Biochemist: The site on uridine phosphorylase from a Clostridiaceae bacterium combines a strand's backbone, greasy helical side chains and scattered carboxylates. How does a 66-residue minibinder satisfy all three?

Target: MKIGDLVLVSGAVRDDGASKTYLDPIFPAVPNSELLFACVEAAKARGFSYHTGIARSHDSFYTDREEEIDAYWSKRGVLGADMETAALYTIGHLRGIRTMSILNNVVAYETDTLEAISSYVDGESAAMLGEEHEIFVALDAFQRILRQA

Starting binder: GKDKRIIIKLKNPSDDPADRRKPILAWGDDELTLVIYGPNPEEAKEEIKELVKEKLKDYDVEVIVN

Predicted structure:
């Protein structure tokens, strides 16, 4: 997985306090399947580099254990991290709102500092392309939903 | 199928300096909402409006900074 790749979040690890306020953490944080499929088809149609899978939502912005935590979850197949998706999926479900989250991979689950620095230089361009790609995928997904109805 | 309103909300989700834009799609009864979390939402607004003019010109679209 490379900087600028999209992560189409098919499930969120609920490592955040916000989602736990609303629902027991054993309950899965998942997107609406129709929105997920529309995003997958949009990314495919555009030829964008993407991965569908699990991301982790957390409360910790800075931690002394960041590399250890990233390695732990990466070893268990987690593709990315943010601070919002688990809560949005959980709250959306309880409110009857269909939700879907797209992440732009700006930091791989790797511990190589040289990779992070190299990604900063080349990856500013790749991360900016990923930002455009995720927006294009989101807008295309809405067009697909609107055309199907 | 084309009678839903589209709302695009631009938000800064947190103080995470590593954050990039993170689109969240929501599908409600009467609207499709795209929430874009990321730094500098006021600066992003004009960029998003240009994309919308090209891709969603046939729909009723509102772009908001929250």
């Amino acid at each position: 997985m490379k900087i600028g790749d999209l992560v189409l979040v098919s499930g969120a690890v609920r490592d955040d306090g916000a989602s736990k306020t609303y629902l027991d953490p054993i309950f899965p944080a998942v997107p609406n399947s129709e929105l997920l499929f529309a995003c997958v088809e949009a990314a495919k149609a555009r030829g964008f580099s993407y991965h569908t899978g699990i991301a982790r939502s957390h409360d910790s912005f800075y931690t002394d254990r960041e590399e250890e935590i990233d390695a732990y979850w990466s070893k268990r197949g987690v593709l990315g991290a943010d601070m919002e998706t688990a809560a949005l999926y959980t709250i959306g479900h309880l409110r009857g709102i269909r939700t879907m989250s797209i992440l732009n991979n700006v930091v791989a689950y790797e511990t190589d500092t040289l990779e992070a620095i190299s990604s900063y230089v080349d990856g500013e361009s790749a991360a900016m392309l990923g930002e455009e790609h995720e927006i294009f995928v989101a807008l295309d997904a809405f067009q697909r939903i609107l055309r199907q109805a | 199928g084309k009678d839903k309103r589209i709302i695009i909300k631009l938000k800064n989700p947190s103080d995470d300096p590593a954050d990039r834009r993170k689109p969240i799609l929501a599908w409600g009864d009467d609207e499709l909402t795209l929430v874009i979390y990321g730094p500098n939402p006021e600066e992003a607004k004009e960029e998003i409006k240009e994309l919308v003019k090209e891709k969603l010109k046939d729909y009723d679209v509102e772009v908001i900074v929250n």

Structural biologist: The starting design pairs its second strand with the target's strand at R98, M100 and I102, while its third strand and helix meet the target helix bearing I135, L139 and F142. Every structure here, and every gain, loss or tie, is computed rather than measured.

Biochemist: Taking that design as the template, is P17D+L51I+K55I+Y59H predicted to strengthen or weaken binding?

Structural biologist: To weaken it greatly, leaving no reliable pose. In the template, loop residues P17 and Y59 touch target F61 and L146. On the binder's helix, L51 meets target F136 and K55 forms a salt bridge with target D140, which isoleucine cannot do. No single mutation can be blamed.

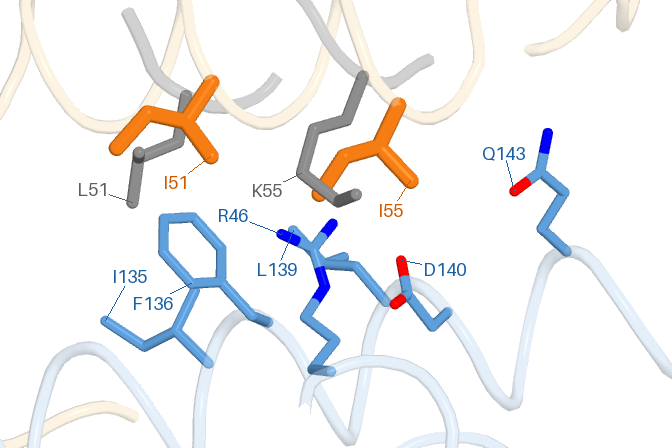
K55I and L51I near target F136, L139 and D140, with old side chains gray, new ones orange and target residues blue. Here and below, any dashes link polar atoms that lie close in one sampled model; the description keeps to bonds found in a majority of the models.

Biochemist: Would W27I, in the second strand, be expected to mature affinity?

Structural biologist: No, predicted affinity erodes, and the placement becomes uncertain. The tryptophan covers target E34, L35, R98 and I145, a patch that isoleucine is probably too small to span.

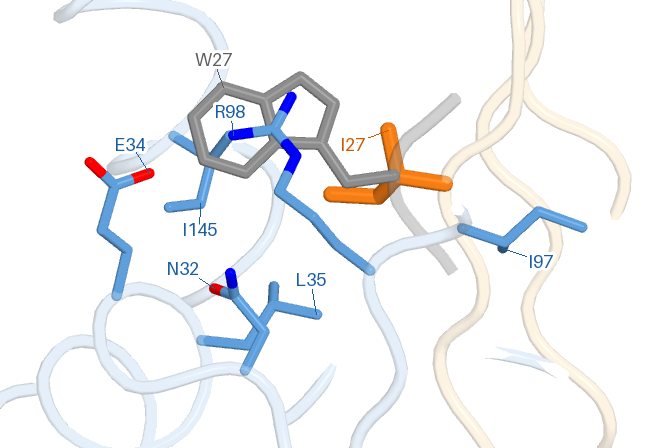
W27I near target E34, L35, R98 and I145.

Biochemist: How does L51H alter modelled recognition?

Structural biologist: It worsens sharply, with no dependable pose. A polar imidazole is presumably a poor substitute for leucine against target F136.

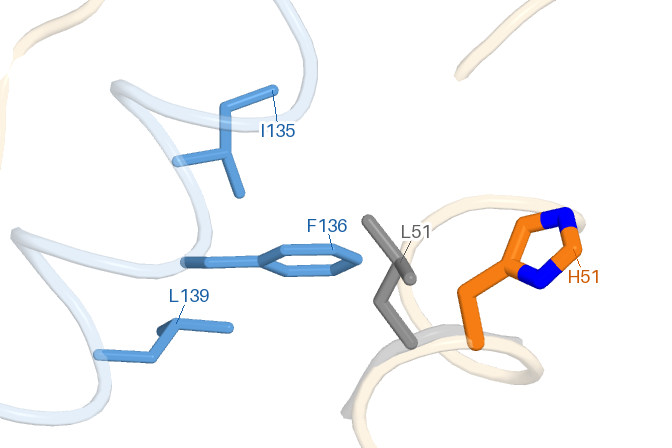
L51H, laid onto the template's pose, near target I135, F136 and L139.

Biochemist: Is L34I, in the third strand, predicted to tighten or loosen binding?

Structural biologist: To loosen it greatly, with no convincing arrangement. The leucine nestles against target A138, L139 and F142. Isoleucine is equally greasy but branches nearer the backbone, so shape seems to matter.

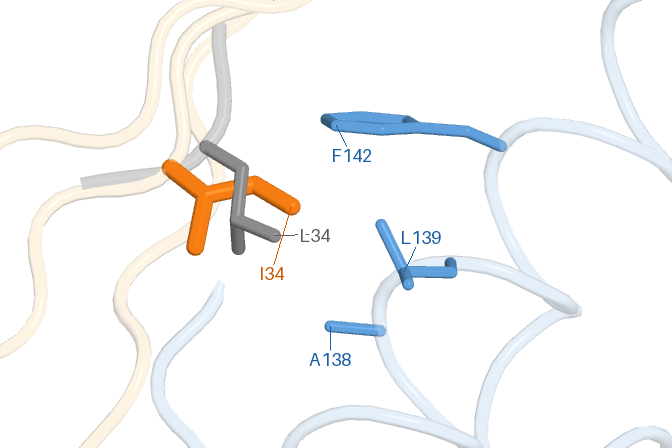
L34I near target A138, L139 and F142.

Biochemist: Would L25I, in the second strand, count as affinity-maturing?

Structural biologist: No, predicted affinity falls steeply and the docking is unresolved. L25 hydrogen-bonds to the backbone of target M100 and sits among target L35, I102, A138 and F142. Earlier branching probably misfits that pocket.

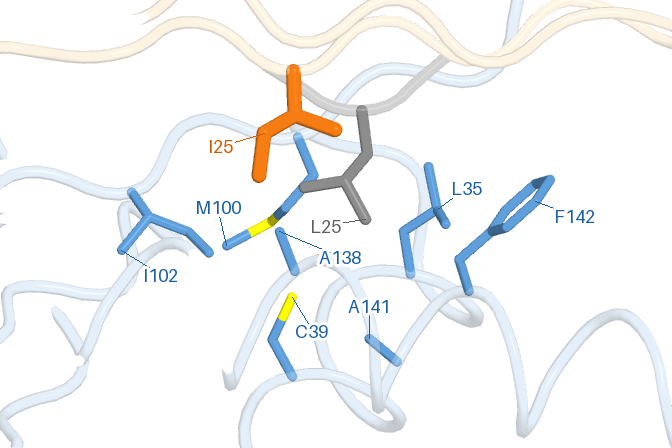
L25I near target L35, M100, I102, A138 and F142.

Biochemist: What does L25Y do to recognition?

Structural biologist: Modelled recognition is far worse, again without a trustworthy pose. Tyrosine brings bulk and a hydroxyl to that nonpolar pocket. Both failures suggest a close fit to leucine.

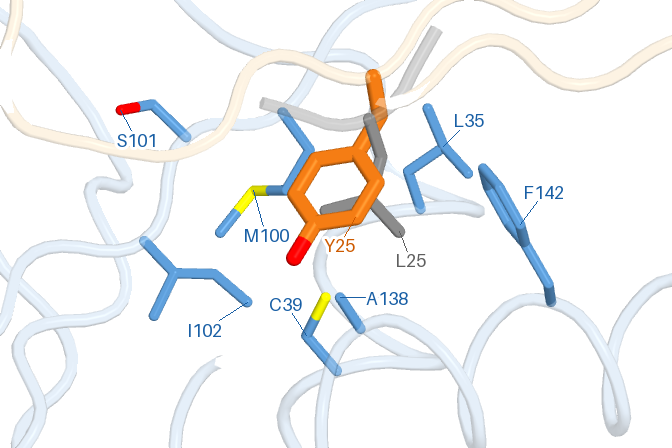
L25Y, laid onto the template's pose, near target L35, M100, I102 and F142.

Biochemist: Does Y37N, in the third strand, strengthen or weaken predicted binding?

Structural biologist: It strengthens it, and this candidate becomes the template. The tyrosine has no steady partner, whereas asparagine hydrogen-bonds to target E84. Binder D19 also no longer crowds that carboxylate, which may help.

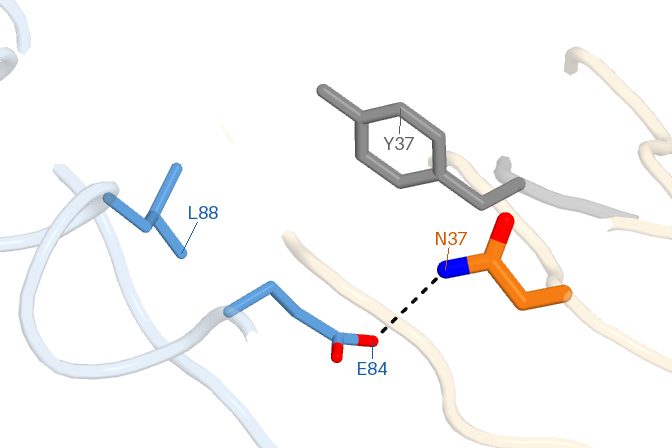
Y37N near target E84 and L88.

Biochemist: Would W27I mature affinity on this template?

Structural biologist: No, predicted affinity drops sharply. Isoleucine keeps target L35, I145 and the backbone bond to R98, but loses E34. The binder shifts, and its N37 lets go of target E84.

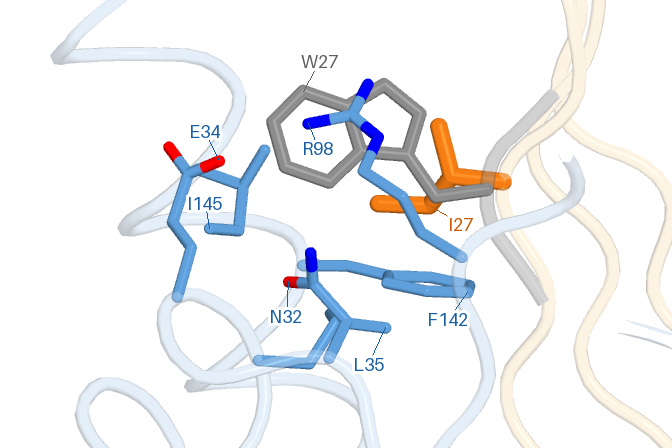
W27I near target E34, L35, R98 and I145.

Biochemist: How does P23A, in the second strand, alter recognition?

Structural biologist: Modelled recognition improves, giving a new template. Alanine keeps the backbone bond to target I102 and contact with E134, while binder R21 gains a backbone bond to target N104. Removing proline's ring plausibly lets the strand pairing extend. The gain comes despite binder N37 losing its bond to target E84.

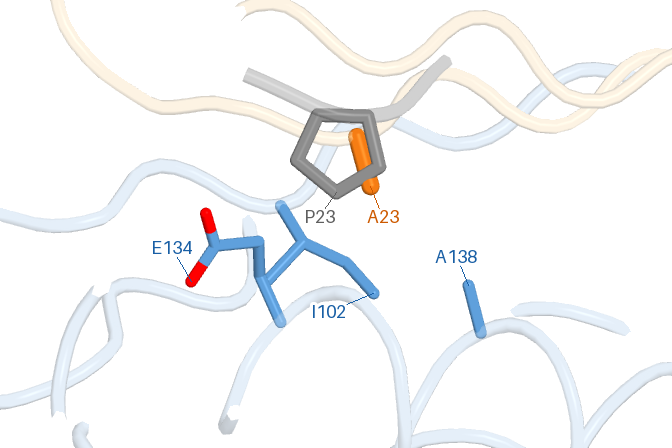
P23A near target I102, E134 and A138.

Biochemist: Is A23L predicted to bind more strongly or more weakly?

Structural biologist: More weakly. Leucine adds contact with target I135 and A138, but binder L25 loses target C39, I102 and F142. The new contacts may come at that pocket's expense.

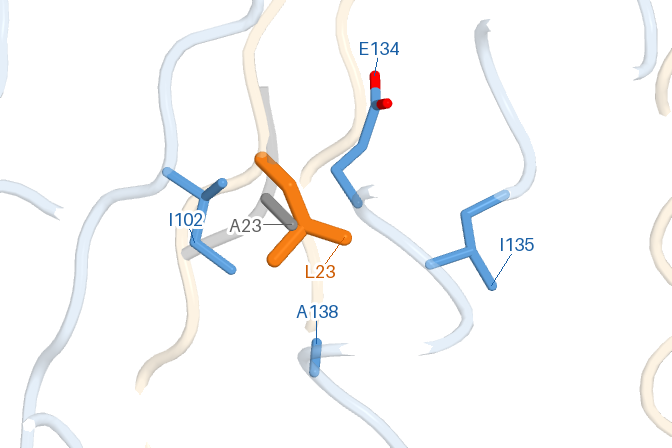
A23L near target I102, E134, I135 and A138.

Biochemist: Would A23Y be an affinity-maturing mutation?

Structural biologist: No, predicted affinity stays about flat, so alanine remains. Tyrosine reaches target I135 and hydrogen-bonds to E132, but the pose moves and binder R21 loses its bond to target N104. These effects may cancel, and size alone does not explain this position.

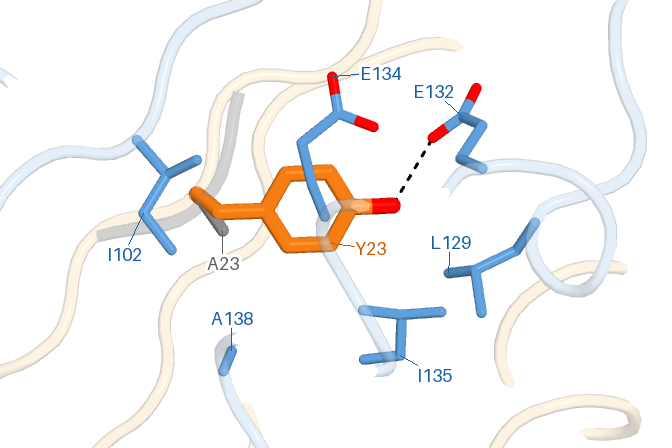
A23Y near target E132, E134 and I135.

Biochemist: How does R20F+W27I+G28D+L51F change recognition?

Structural biologist: Modelled recognition improves, and all four mutations enter the template. In the binder's loop, F20 rests on target Y120, which arginine only grazes. I27 trades target E34 and I145 for F142, D28 leans on target I97, and F51 trades target F136 for D140 while keeping L139. Binder R21 gains a salt bridge to target E134, while K55 loses its bridge to D140. Credit cannot be divided: W27I alone fares badly on earlier templates, so it may depend on its companions or simply be outweighed by them.

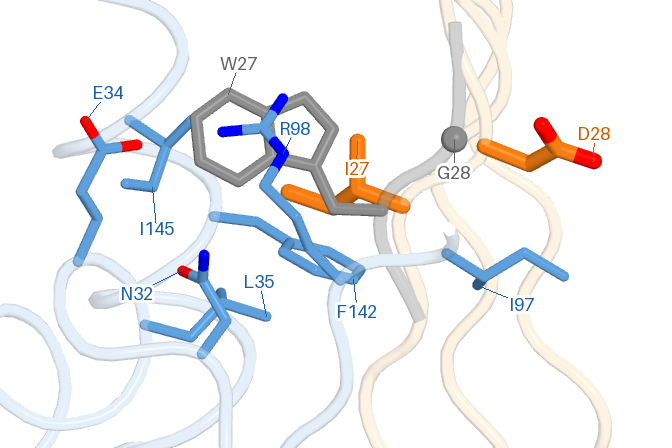
W27I and G28D near target L35, I97, R98 and F142.

Biochemist: Does R21A+K22Y+A23M+F51H strengthen or weaken predicted binding?

Structural biologist: It weakens it greatly, and the binder repositions. A21 keeps the backbone bond to target N104 but loses arginine's contacts with V106, Y120, E131 and E134. Y22 replaces salt bridges to target D82 and E84 with a hydrogen bond to E84. M23 adds target I135, and H51 moves to target F136. Losing positive charges beside these carboxylates probably hurts, though histidine at 51 is also suspect.

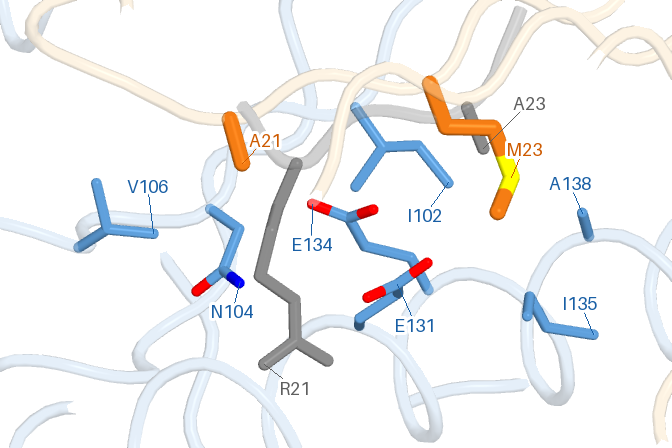
R21A and A23M near target N104, V106, E131 and E134.

Biochemist: Would I24V+N37L+I48M+K55N mature affinity?

Structural biologist: No, predicted affinity declines. V24 still meets target L88, and L37, like asparagine, only skims target E84. On the binder's helix, M48 leaves target I135 for L139, and N55 scarcely reaches target Q143. Looser helix packing is a possible cause, but no mutation is isolated.

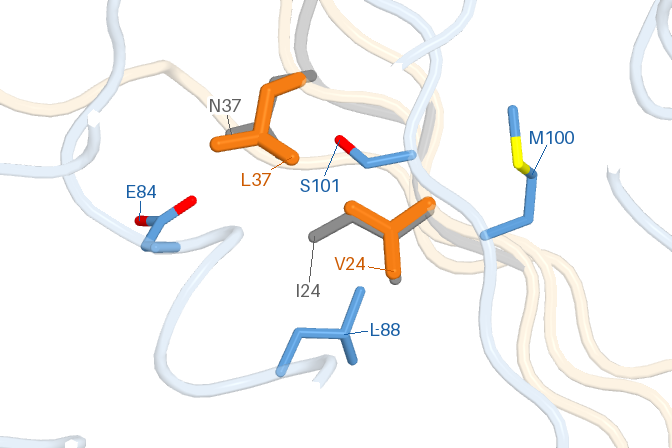
I24V and N37L near target E84 and L88.

Biochemist: How does D19N, in the loop, affect recognition?

Structural biologist: Modelled recognition is essentially unchanged, so the template stands. The amide removes a negative charge near target E84 but only brushes D82, M83 and E84. That repulsion apparently costs little.

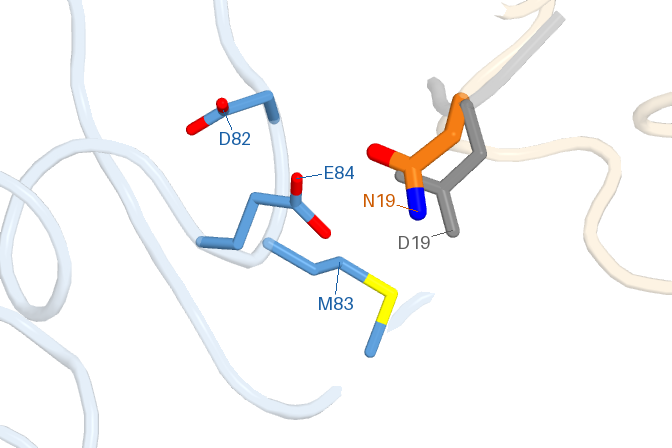
D19N near target D82, M83 and E84.

Biochemist: Is A26D, in the second strand, predicted to strengthen or weaken binding?

Structural biologist: To weaken it greatly. Both residues make only glancing contact with target I97, R98 and T99, and binder R21 switches its salt bridge from target E134 to E131. The contacts don't explain so large a loss.

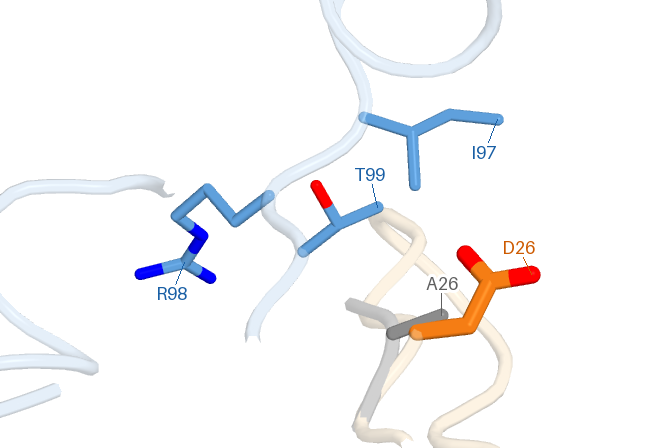
A26D near target I97, R98 and T99.

Biochemist: Which design comes out best?

Structural biologist: The one carrying R20F+P23A+W27I+G28D+Y37N+L51F. It is predicted to bind far better than the start, with a confidently modelled interface.

Final binder: GKDKRIIIKLKNPSDDPADFRKAILAIDDDELTLVINGPNPEEAKEEIKEFVKEKLKDYDVEVIVN

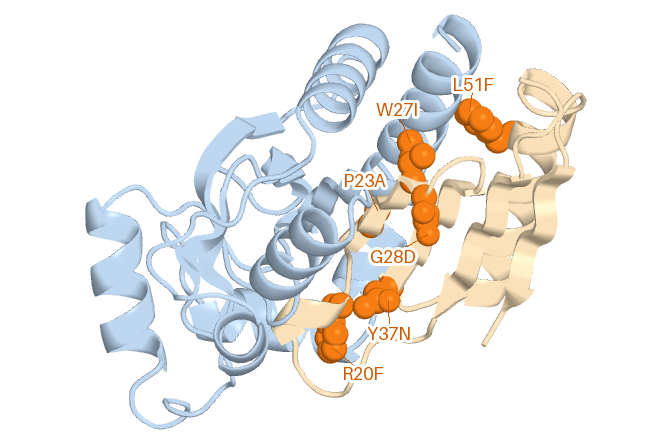
The final complex, with the target pale blue, the binder pale orange and side chains that differ from the start as orange spheres.

Biochemist: What does this target want from a binder?

Structural biologist: The predictions favor backbone pairing from binder positions 21, 23, 25 and 27 to target N104, I102, M100 and R98. They favor leucine at binder 25 and 34, flanking target A138 and F142, alanine at 23 and 26, and asparagine over tyrosine at 37. Less certainly, since the evidence comes from combined mutations, they favor positive side chains at 21 and 22 facing the target's carboxylates, and phenylalanine at 20 and 51. They argue against isoleucine at 25 or 34, tyrosine at 25, proline or leucine at 23, aspartate at 26, histidine at 51, and replacing tryptophan 27 with isoleucine on its own.